An exposed isoleucine, next to a proline on a short helix, marks this site on a predicted ester cyclase from Neisseriaceae. The binder was a 113-residue nanobody, numbered sequentially rather than by an antibody scheme. All structures and binding effects here were computed, and only experiments could confirm them.

Target (possibly a single domain): MTLTPNQQNVVDFYDMVFNQHKAAEAAEQYLADDYIQHNPTLADGKDGFVASVSPILAAVPTLRAEIKRVIAQDDLVVLHVHMKMHEADIGKAIVDIFRVNADGKLSEHWDVIQDIPEQAANGNGMF

Starting nanobody: QVQLQESGGGLVQAGGSLRLSCAASGNTNIFNFTGWYRQAPGKEREFVAAIIGLGMRFYADSVKGRFTISRDNAKNTVYLQMNSLKPEDTAVYYCASEALEYWGQGTQVTVSS

Predicted complex (target, then binder):
């Protein structure tokens, strides 16, 4: 998969947080100082991201995220993600949207999150 | 500065239900993270459930489908509704907040067969 520099930065950030469980280090390396959070369940800013995410990563060391698709337009990068608490978990389907600034730092974030149901009206899966 | 107080524990028969509460006081905002943990005698404390912000919820496999975590911001309180209780759920249940910096004193849940 060939990624632009912006796409690579977002993918590397995401992997560092959700697969390596290094949220504080990832925030310091990849988030802009003026990072803006739009997920109403997370606190704003770089420190808010770390405070919201680090406890769950500590509590669930087997949590992993698989990036299914990476899409970009202008300064936005979109990740389509399957997040699981462990190997057998059916998990969550997530779309994350990041803005990347001129310095290559992630400066803004939106998402939508859907619990994956055990039963579905079609047989196609969510990915 | 911040205090978390659990309540709602007790003795219940297998198959029964209990609702635990975690009330926060002091200069605290529980919007970031609140989690429930439990510790049975002779075992390490284990994760049960967490709520992040206004509604992203996580559950341990052993309780998924039986336990529900929820939040009432007006009361600054997080709840753990425990249904279909099993003897294996017997433990002291603790709530924790703010990067696991703040913990309650715990509430005993005992499930008899």
């Amino acid at each position: 998969m060939t990624l632009t520099p912006n796409q690579q930065n977002v993918v590397d950030f995401y992997d560092m947080v959700f697969n390596q469980h290094k949220a504080a280090e990832a925030a310091e390396q990849y988030l802009a100082d003026d990072y803006i959070q739009h997920n109403p369940t997370l606190a704003d800013g770089k420190d808010g991201f770390v405070a919201s995410v680090s406890p769950i990563l500590a509590a669930v060391p087997t949590l992993r995220a698989e990036i299914k698709r990476v899409i970009a337009q202008d300064d936005l990068v979109v990740l389509h993600v399957h997040m699981k608490m462990h190997e057998a978990d059916i998990g969550k389907a997530i779309v994350d949207i990041f803005r990347v600034n001129a310095d290559g730092k992630l400066s803004e974030h939106w998402d939508v999150i859907q619990d994956i149901p055990e039963q579905a009206a079609n047989g196609n899966g969510m990915f | 500065q911040v205090q978390l107080q659990e309540s709602g524990g007790g003795l219940v028969q297998a198959g029964g239900s209990l609702r635990l509460s975690c009330a926060a006081s002091g200069n605290t905002n529980i919007f970031n993270f609140t989690g429930w943990y439990r510790q049975a005698p002779g075992k390490e404390r284990e994760f049960v459930a967490a709520i992040i912000g206004l509604g992203m919820r996580f559950y341990a496999d052993s309780v998924k489908g039986r336990f529900t975590i929820s939040r009432d911001n007006a009361k600054n309180t997080v709840y753990l509704q425990m249904n279909s209780l099993k003897p294996e759920d017997t433990a002291v249940y603790y709530c924790a907040s703010e990067a696991l910096e703040y913990w309650g004193q715990g509430t005993q849940v005992t499930v008899s067969s």

Initially, binder Phe33, Phe47, Ile52 and Phe58 gathered around target Ile56. Binder CDR2 also reached target Thr41, Lys92 and Ile113, while framework Asp61 and Lys64 paired with target His86 and Asp89, respectively. Each mutant was made from the current lead, the best design so far, and compared with it.

## Mutant 1: positions 50 and 58

Ala50→Asn and Phe58→Met, both in CDR2, ranked worse than the starting design. Ala50 had grazed target Ile56, and Phe58 had rested against target Ile56, Met85 and Lys92. The mutant could not be placed reliably on the target. Losing the flat ring or putting an amide beside a hydrophobic patch could each have been responsible.

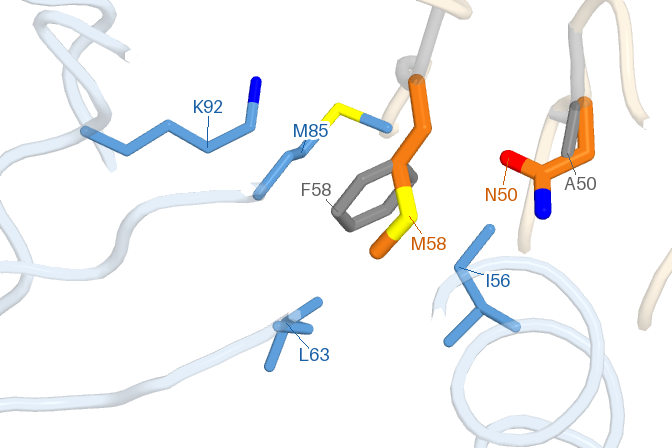
Phe58→Met and Ala50→Asn overlaid on the earlier pose, with old side chains gray, new ones orange and target Ile56, Leu63, Met85 and Lys92 blue. Only one of the repeated predictions is pictured each time, with dashes for its possible hydrogen bonds; the text counts only contacts that most of the models share.

## Mutant 2: position 54

Leu54→Val in CDR2 left predicted affinity about unchanged. Both side chains lay against Thr41 in a target loop, suggesting that the shorter hydrophobic group was enough for this contact. The lead kept leucine.

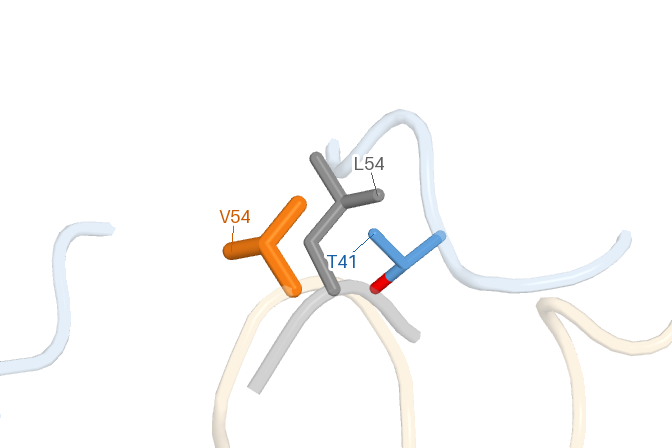
Leu54→Val beside target Thr41, with the old binder overlaid on the new pose.

## Mutant 3: positions 57 and 99

Arg57→Thr in CDR2 and Ala99→Asn in CDR3 gave a predicted gain and were carried forward. Thr57 kept arginine's hydrogen bond to target Lys92, which used the binder's backbone. Asn99 brushed target Pro55, where alanine had brushed both Ala51 and Pro55, and binder Phe47 came off target Ile56. Removing a positive charge near the lysine may have helped, but no new contact explained the result.

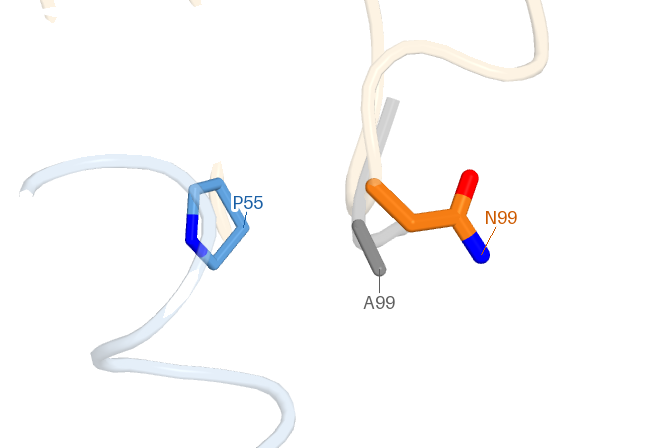
Ala99→Asn beside target Pro55.

## Mutant 4: positions 59 and 98

With Tyr59→Ile in CDR2 and Glu98→Gly in CDR3, predicted affinity rose, making this the current lead. Position 59 stayed at the fringe of target Met85, and Gly98 lost glutamate's faint contact with target Ala51. Elsewhere, binder Leu100 settled against target Ala58, and binder Asp61 approached the similarly charged target Asp89. Any benefit was probably indirect, perhaps through a repositioned CDR3.

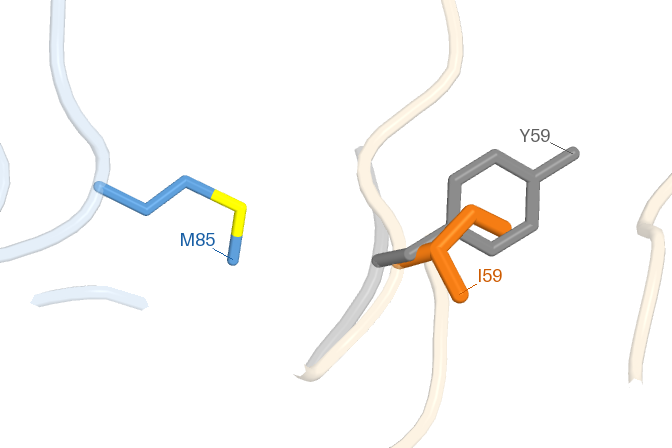
Tyr59→Ile beside target Met85.

## Mutant 5: positions 32 and 33

The CDR1 pair Asn32→Thr and Phe33→Trp was predicted to impair binding. In the current lead, Asn32 hydrogen-bonded to target Ser52; the shorter threonine only skimmed target Thr41, Ala43 and Ser52. Trp33 retained phenylalanine's contacts with target Pro55 and Ile56 but lost Ala59. The missing hydrogen bond was a plausible cause, although the bulkier ring may also have fitted poorly. Neither mutation was kept.

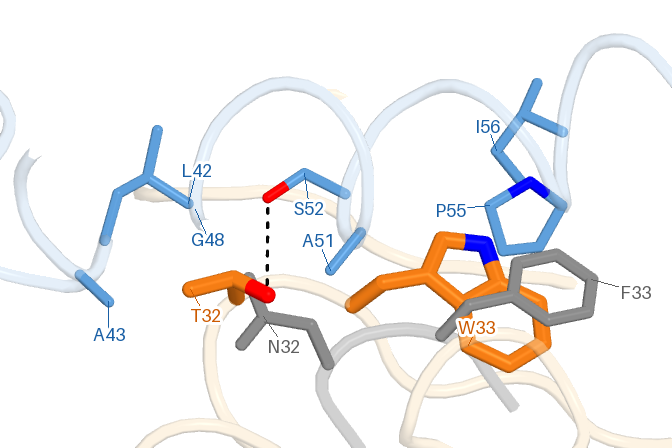
Phe33→Trp and Asn32→Thr near target Ala43, Ser52, Pro55 and Ile56.

## Mutant 6: positions 53 and 59

Gly53→Gln with Ile59→Val, both in CDR2, was expected to be a weaker binder and was set aside. Glutamine pressed against target Thr41 and Leu42, where glycine had only grazed Thr41, and Val59 remained marginal to target Met85. However, binder Asn32 lost its hydrogen bond to target Ser52, and binder Leu100 left target Ala58. Those losses may have outweighed the added packing.

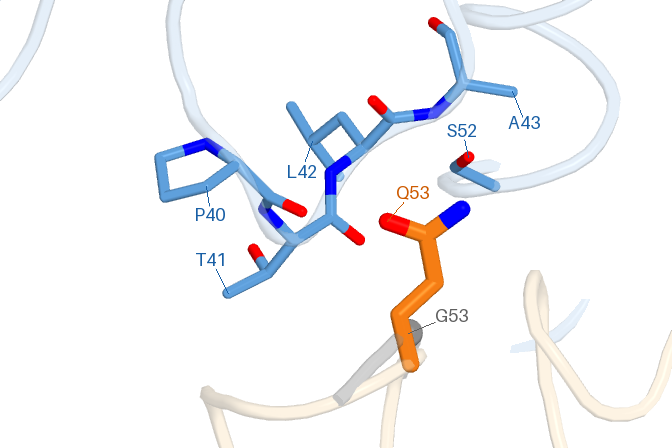
Gly53→Gln near target Thr41, Leu42 and Ser52.

## Mutant 7: position 100

Leu100→His in CDR3 was predicted to improve binding and became the current lead. Leucine had leaned on target Ala58, whereas histidine lay against target Pro55. Flat aromatic rings often stack well on proline, which may explain this preference. As the only mutation, histidine could be credited with the gain.

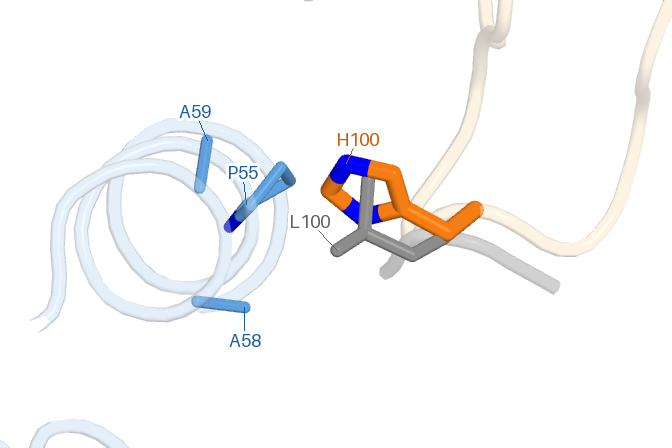
Leu100→His near target Pro55, Ala58 and Ala59.

## Mutant 8: positions 30 and 52

Ile30→Asn in CDR1 together with Ile52→Leu in CDR2 ranked better, and both were retained. Position 30 had no lasting target contact before or after. Ile52 had met target Ile56, while leucine, which branches farther from the backbone, reached target Leu42 and Ser52. That repacking was the likelier contributor, though an indirect effect of Asn30 could not be excluded.

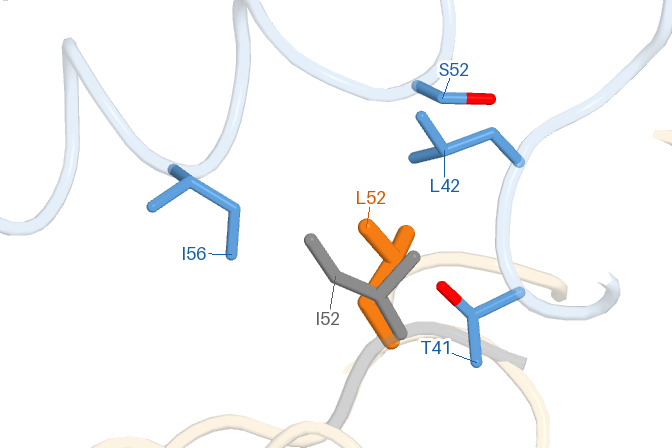
Ile52→Leu among target Thr41, Leu42, Ser52 and Ile56.

## Mutant 9: positions 52, 57 and 58

Predicted affinity fell sharply with Leu52→Ala, Thr57→Ser and Phe58→Met in CDR2. No dependable pose remained. In the current lead, Leu52 had covered target Leu42 and Ser52, the Thr57 backbone had bonded to target Lys92, and Phe58 had spanned target Ile56, Met85 and Lys92. Stripping hydrophobic bulk from two packing positions probably mattered more than the conservative serine, but the effects were not separated.

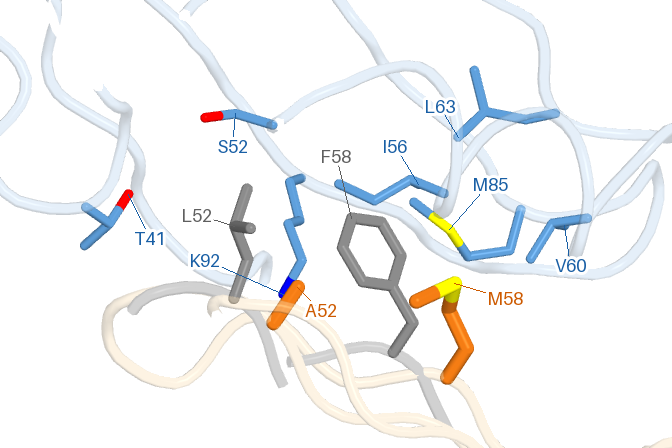
Phe58→Met and Leu52→Ala near target Ser52, Ile56, Met85 and Lys92.

## Mutant 10: position 52

Leu52→Gly alone produced a large predicted loss. With the CDR2 side chain that had contacted target Leu42 and Ser52 removed, the nanobody had no convincing pose. This isolated the importance of position 52: glycine presumably left a gap at the interface and may also have loosened the loop. Leucine stayed.

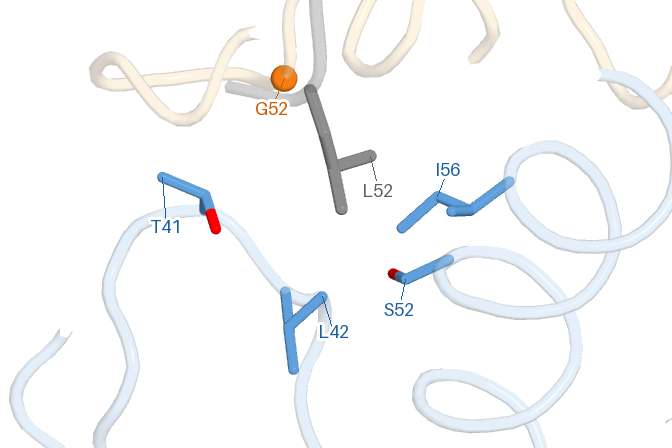
Leu52→Gly near target Thr41, Leu42, Ser52 and Ile56.

## Mutant 11: position 100

The CDR3 reversion His100→Leu ranked far worse than the current lead. Leucine returned to target Ala58, giving up histidine's contact with target Pro55, while binder Phe33 picked up target Ala59. The extra contact evidently did not compensate. Together with mutant 7, this showed a computed preference for histidine in two backgrounds, consistent with favorable ring-on-ring packing.

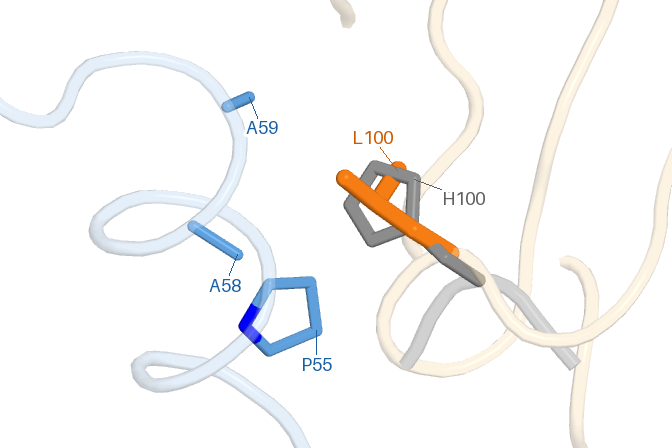
His100→Leu near target Pro55, Ala58 and Ala59.

## Mutant 12: positions 55 and 99

Gly55→Val in CDR2 and Asn99→Gly in CDR3 were predicted to impair binding severely and were dropped. Valine lost glycine's light touch on target Thr41. Asn99 had by now nestled against target Ser54 and Pro55, but Gly99 only skimmed Pro55. Binder His100 slid from target Pro55 to Ala58, binder Leu52 left target Leu42 and Ser52, and binder Phe33 gained target Ala59. Either mutation might have triggered this wider rearrangement.

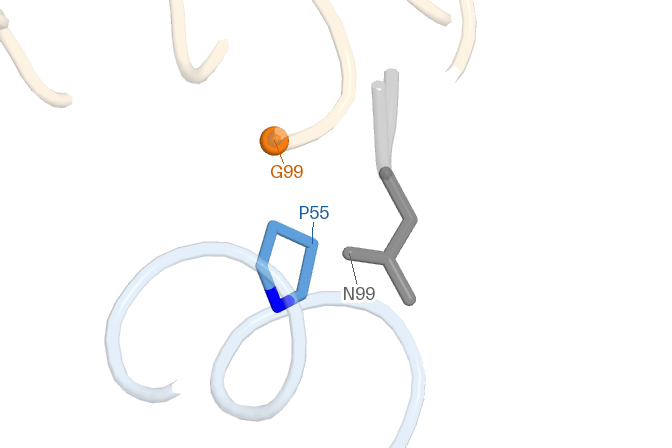
Asn99→Gly beside target Pro55, with the old binder overlaid on the new pose.

## Mutant 13: positions 29, 53 and 55

Asn29→Asp in CDR1, with Gly53→Phe and Gly55→Thr in CDR2, was expected to be a stronger binder and took over as the current lead. Position 29 remained without a stable target contact, and Thr55, like glycine, only brushed target Thr41. Phe53 turned a glancing contact with that threonine into real packing, while binder Leu52 moved from target Leu42 and Ser52 to Ile56. An aromatic cover could suit the threonine's methyl group, although Phe53 was never tested alone.

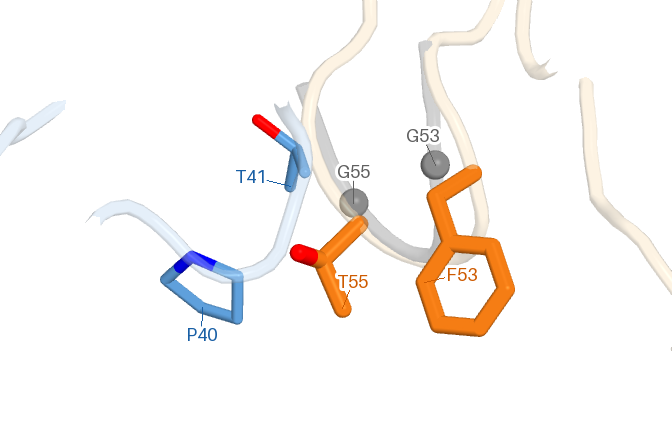
Gly53→Phe and Gly55→Thr beside target Pro40 and Thr41.

## Mutant 14: positions 59 and 100

A large predicted loss followed Ile59→Gln in CDR2 and His100→Arg in CDR3. Gln59 stayed peripheral to target Met85, but arginine abandoned target Pro55 and merely grazed Ala58. Binder Leu52 shifted from target Ile56 to Thr41, binder Asn99 left target Ser54, and the hydrogen bond from binder Asn32 to target Ser52 disappeared. A long, charged side chain seemed a poor substitute for the histidine ring, though glutamine may have shared the blame. The lead was unchanged.

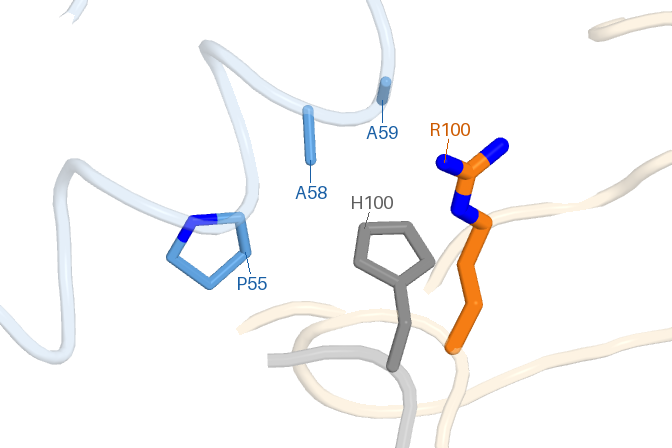
His100→Arg near target Pro55, Ala58 and Ala59.

## Mutant 15: positions 50, 52 and 59

Ala50→Pro, Leu52→Pro and Ile59→Pro in CDR2 ranked far worse. The original residues had made light contacts with target Ile56 (Ala50) and Met85 (Ile59) and a firmer one with target Ile56 (Leu52); the mutant gave no trustworthy pose. Proline restricts the backbone and lacks an amide hydrogen, so these mutations may have distorted the strands supporting the loop.

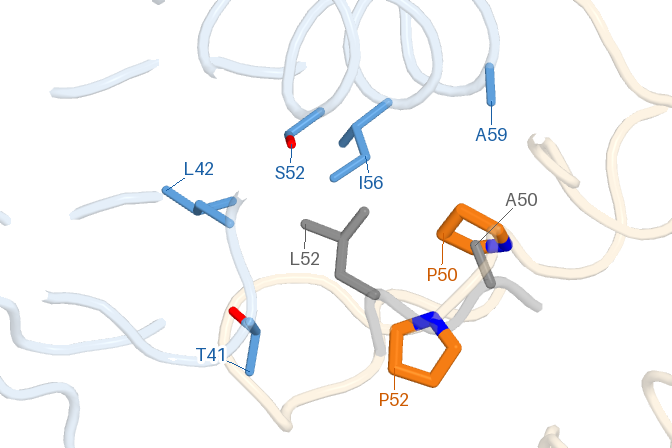
Leu52→Pro and Ala50→Pro near target Leu42, Ser52, Ile56 and Ala59.

## Mutant 16: positions 52 and 57

With Leu52→Arg and Thr57→Phe in CDR2, predicted affinity dropped steeply, and neither was kept. Arginine left target Ile56, hydrogen-bonded to target Thr41 and lay along Thr41, Leu42 and Ser52. Phe57 preserved the backbone bond to target Lys92. Meanwhile, binder Asn32 lost its bond to target Ser52 and binder His100 came off target Pro55. Arginine may have won its new contacts by displacing more useful ones.

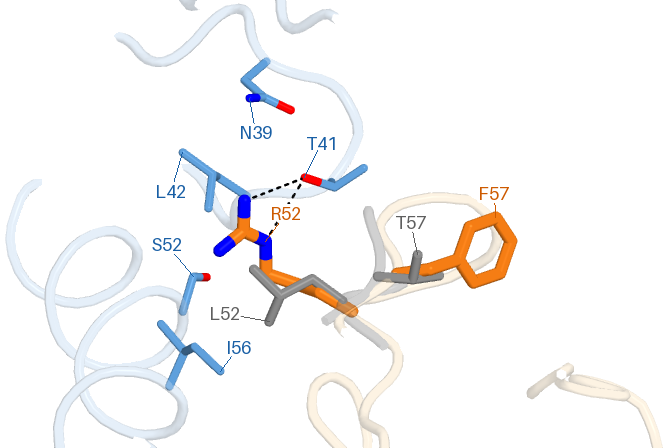
Leu52→Arg and Thr57→Phe, with target Thr41, Leu42, Ser52 and Ile56.

## Mutant 17: positions 32 and 33

Asn32→Asp and Phe33→Glu in CDR1 were expected to make a much weaker binder. Asn32 had hydrogen-bonded to target Ser52 and the Thr41 backbone, and Phe33 had covered target Pro55 and Ile56. The acidic pair could not be positioned with confidence. Aspartate lacks asparagine's side-chain hydrogen-bond donor, and glutamate would be costly to bury against a hydrophobic surface, so either could have done the damage.

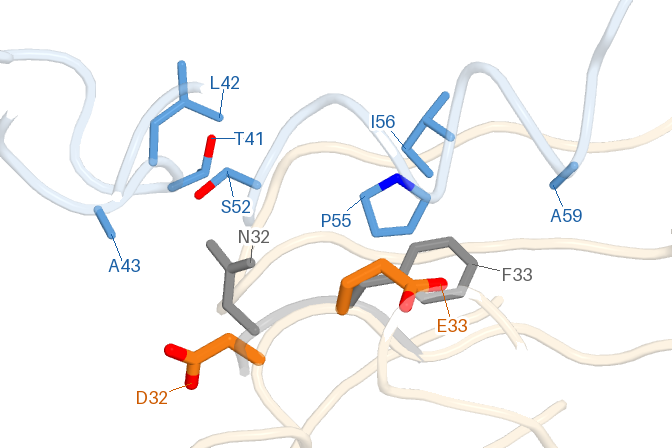
Phe33→Glu and Asn32→Asp near target Thr41, Ser52, Pro55 and Ile56.

## Mutant 18: positions 52 and 59

Restoring two starting CDR2 residues, Leu52→Ile and Ile59→Tyr, brought a large predicted loss. Ile52 met target Thr41 instead of Ile56, while Tyr59 remained at the edge of target Met85. Binder Asn32 lost its hydrogen bond to target Ser52, and binder Met56 left target Ile113. Isoleucine had reached target Ile56 in the starting design, so its fit may have depended on the surrounding loop; tyrosine's share was unresolved.

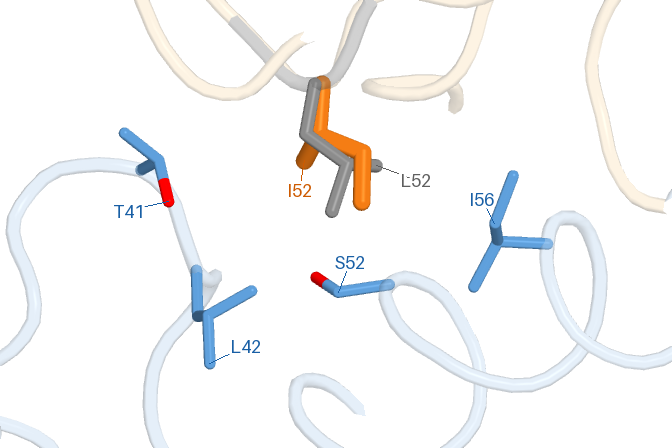
Leu52→Ile among target Thr41, Leu42, Ser52 and Ile56.

## What the predictions favored

Mutant 13 was the best design overall, ranking far better than the start, with a confidently modelled interface. It carried Asn29→Asp, Ile30→Asn, Ile52→Leu, Gly53→Phe, Gly55→Thr, Arg57→Thr, Tyr59→Ile, Glu98→Gly, Ala99→Asn and Leu100→His.

Final nanobody: QVQLQESGGGLVQAGGSLRLSCAASGNTDNFNFTGWYRQAPGKEREFVAAILFLTMTFIADSVKGRFTISRDNAKNTVYLQMNSLKPEDTAVYYCASGNHEYWGQGTQVTVSS

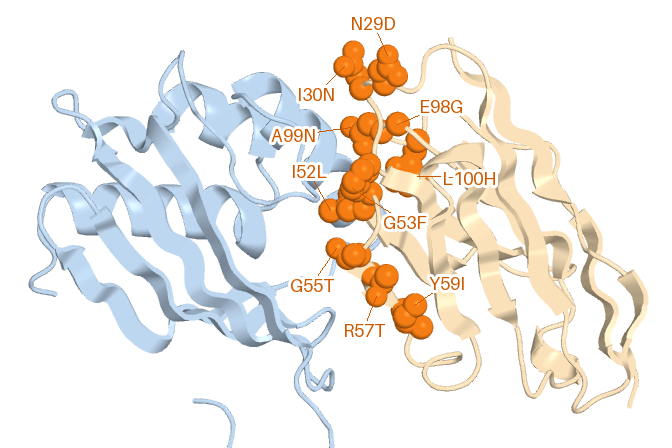
The final complex, with the target pale blue, the binder pale orange and side chains that differ from the start as orange spheres.

The predictions favored hydrophobic and aromatic cover over target Pro55 and Ile56, supplied by binder Phe33, Leu52, Phe58 and His100, with Asn99 alongside. Single mutations gave the clearest evidence, supporting histidine over leucine at binder position 100 and leucine over glycine at 52. Nonpolar groups also covered the flanks: binder Phe53 and Met56 on target Thr41, and binder Phe47 on target Ala59, Val60 and Met85.

Among polar contacts, the predictions favored keeping binder Asn32 bonded to target Ser52, since every mutant that lost this bond ranked worse. The backbone bond from binder position 57 to target Lys92 survived several side chains. Binder Asp61 and Lys64 still paired with target His86 and Asp89 in the final design but were never varied.

The changes to avoid, mostly inferred from combined mutations, were small or charged residues at binder position 52, replacement of Phe58 or His100, acids at 32 and 33, and prolines in CDR2. New contacts generally brought no predicted benefit when they displaced those with target Ser52 and Pro55.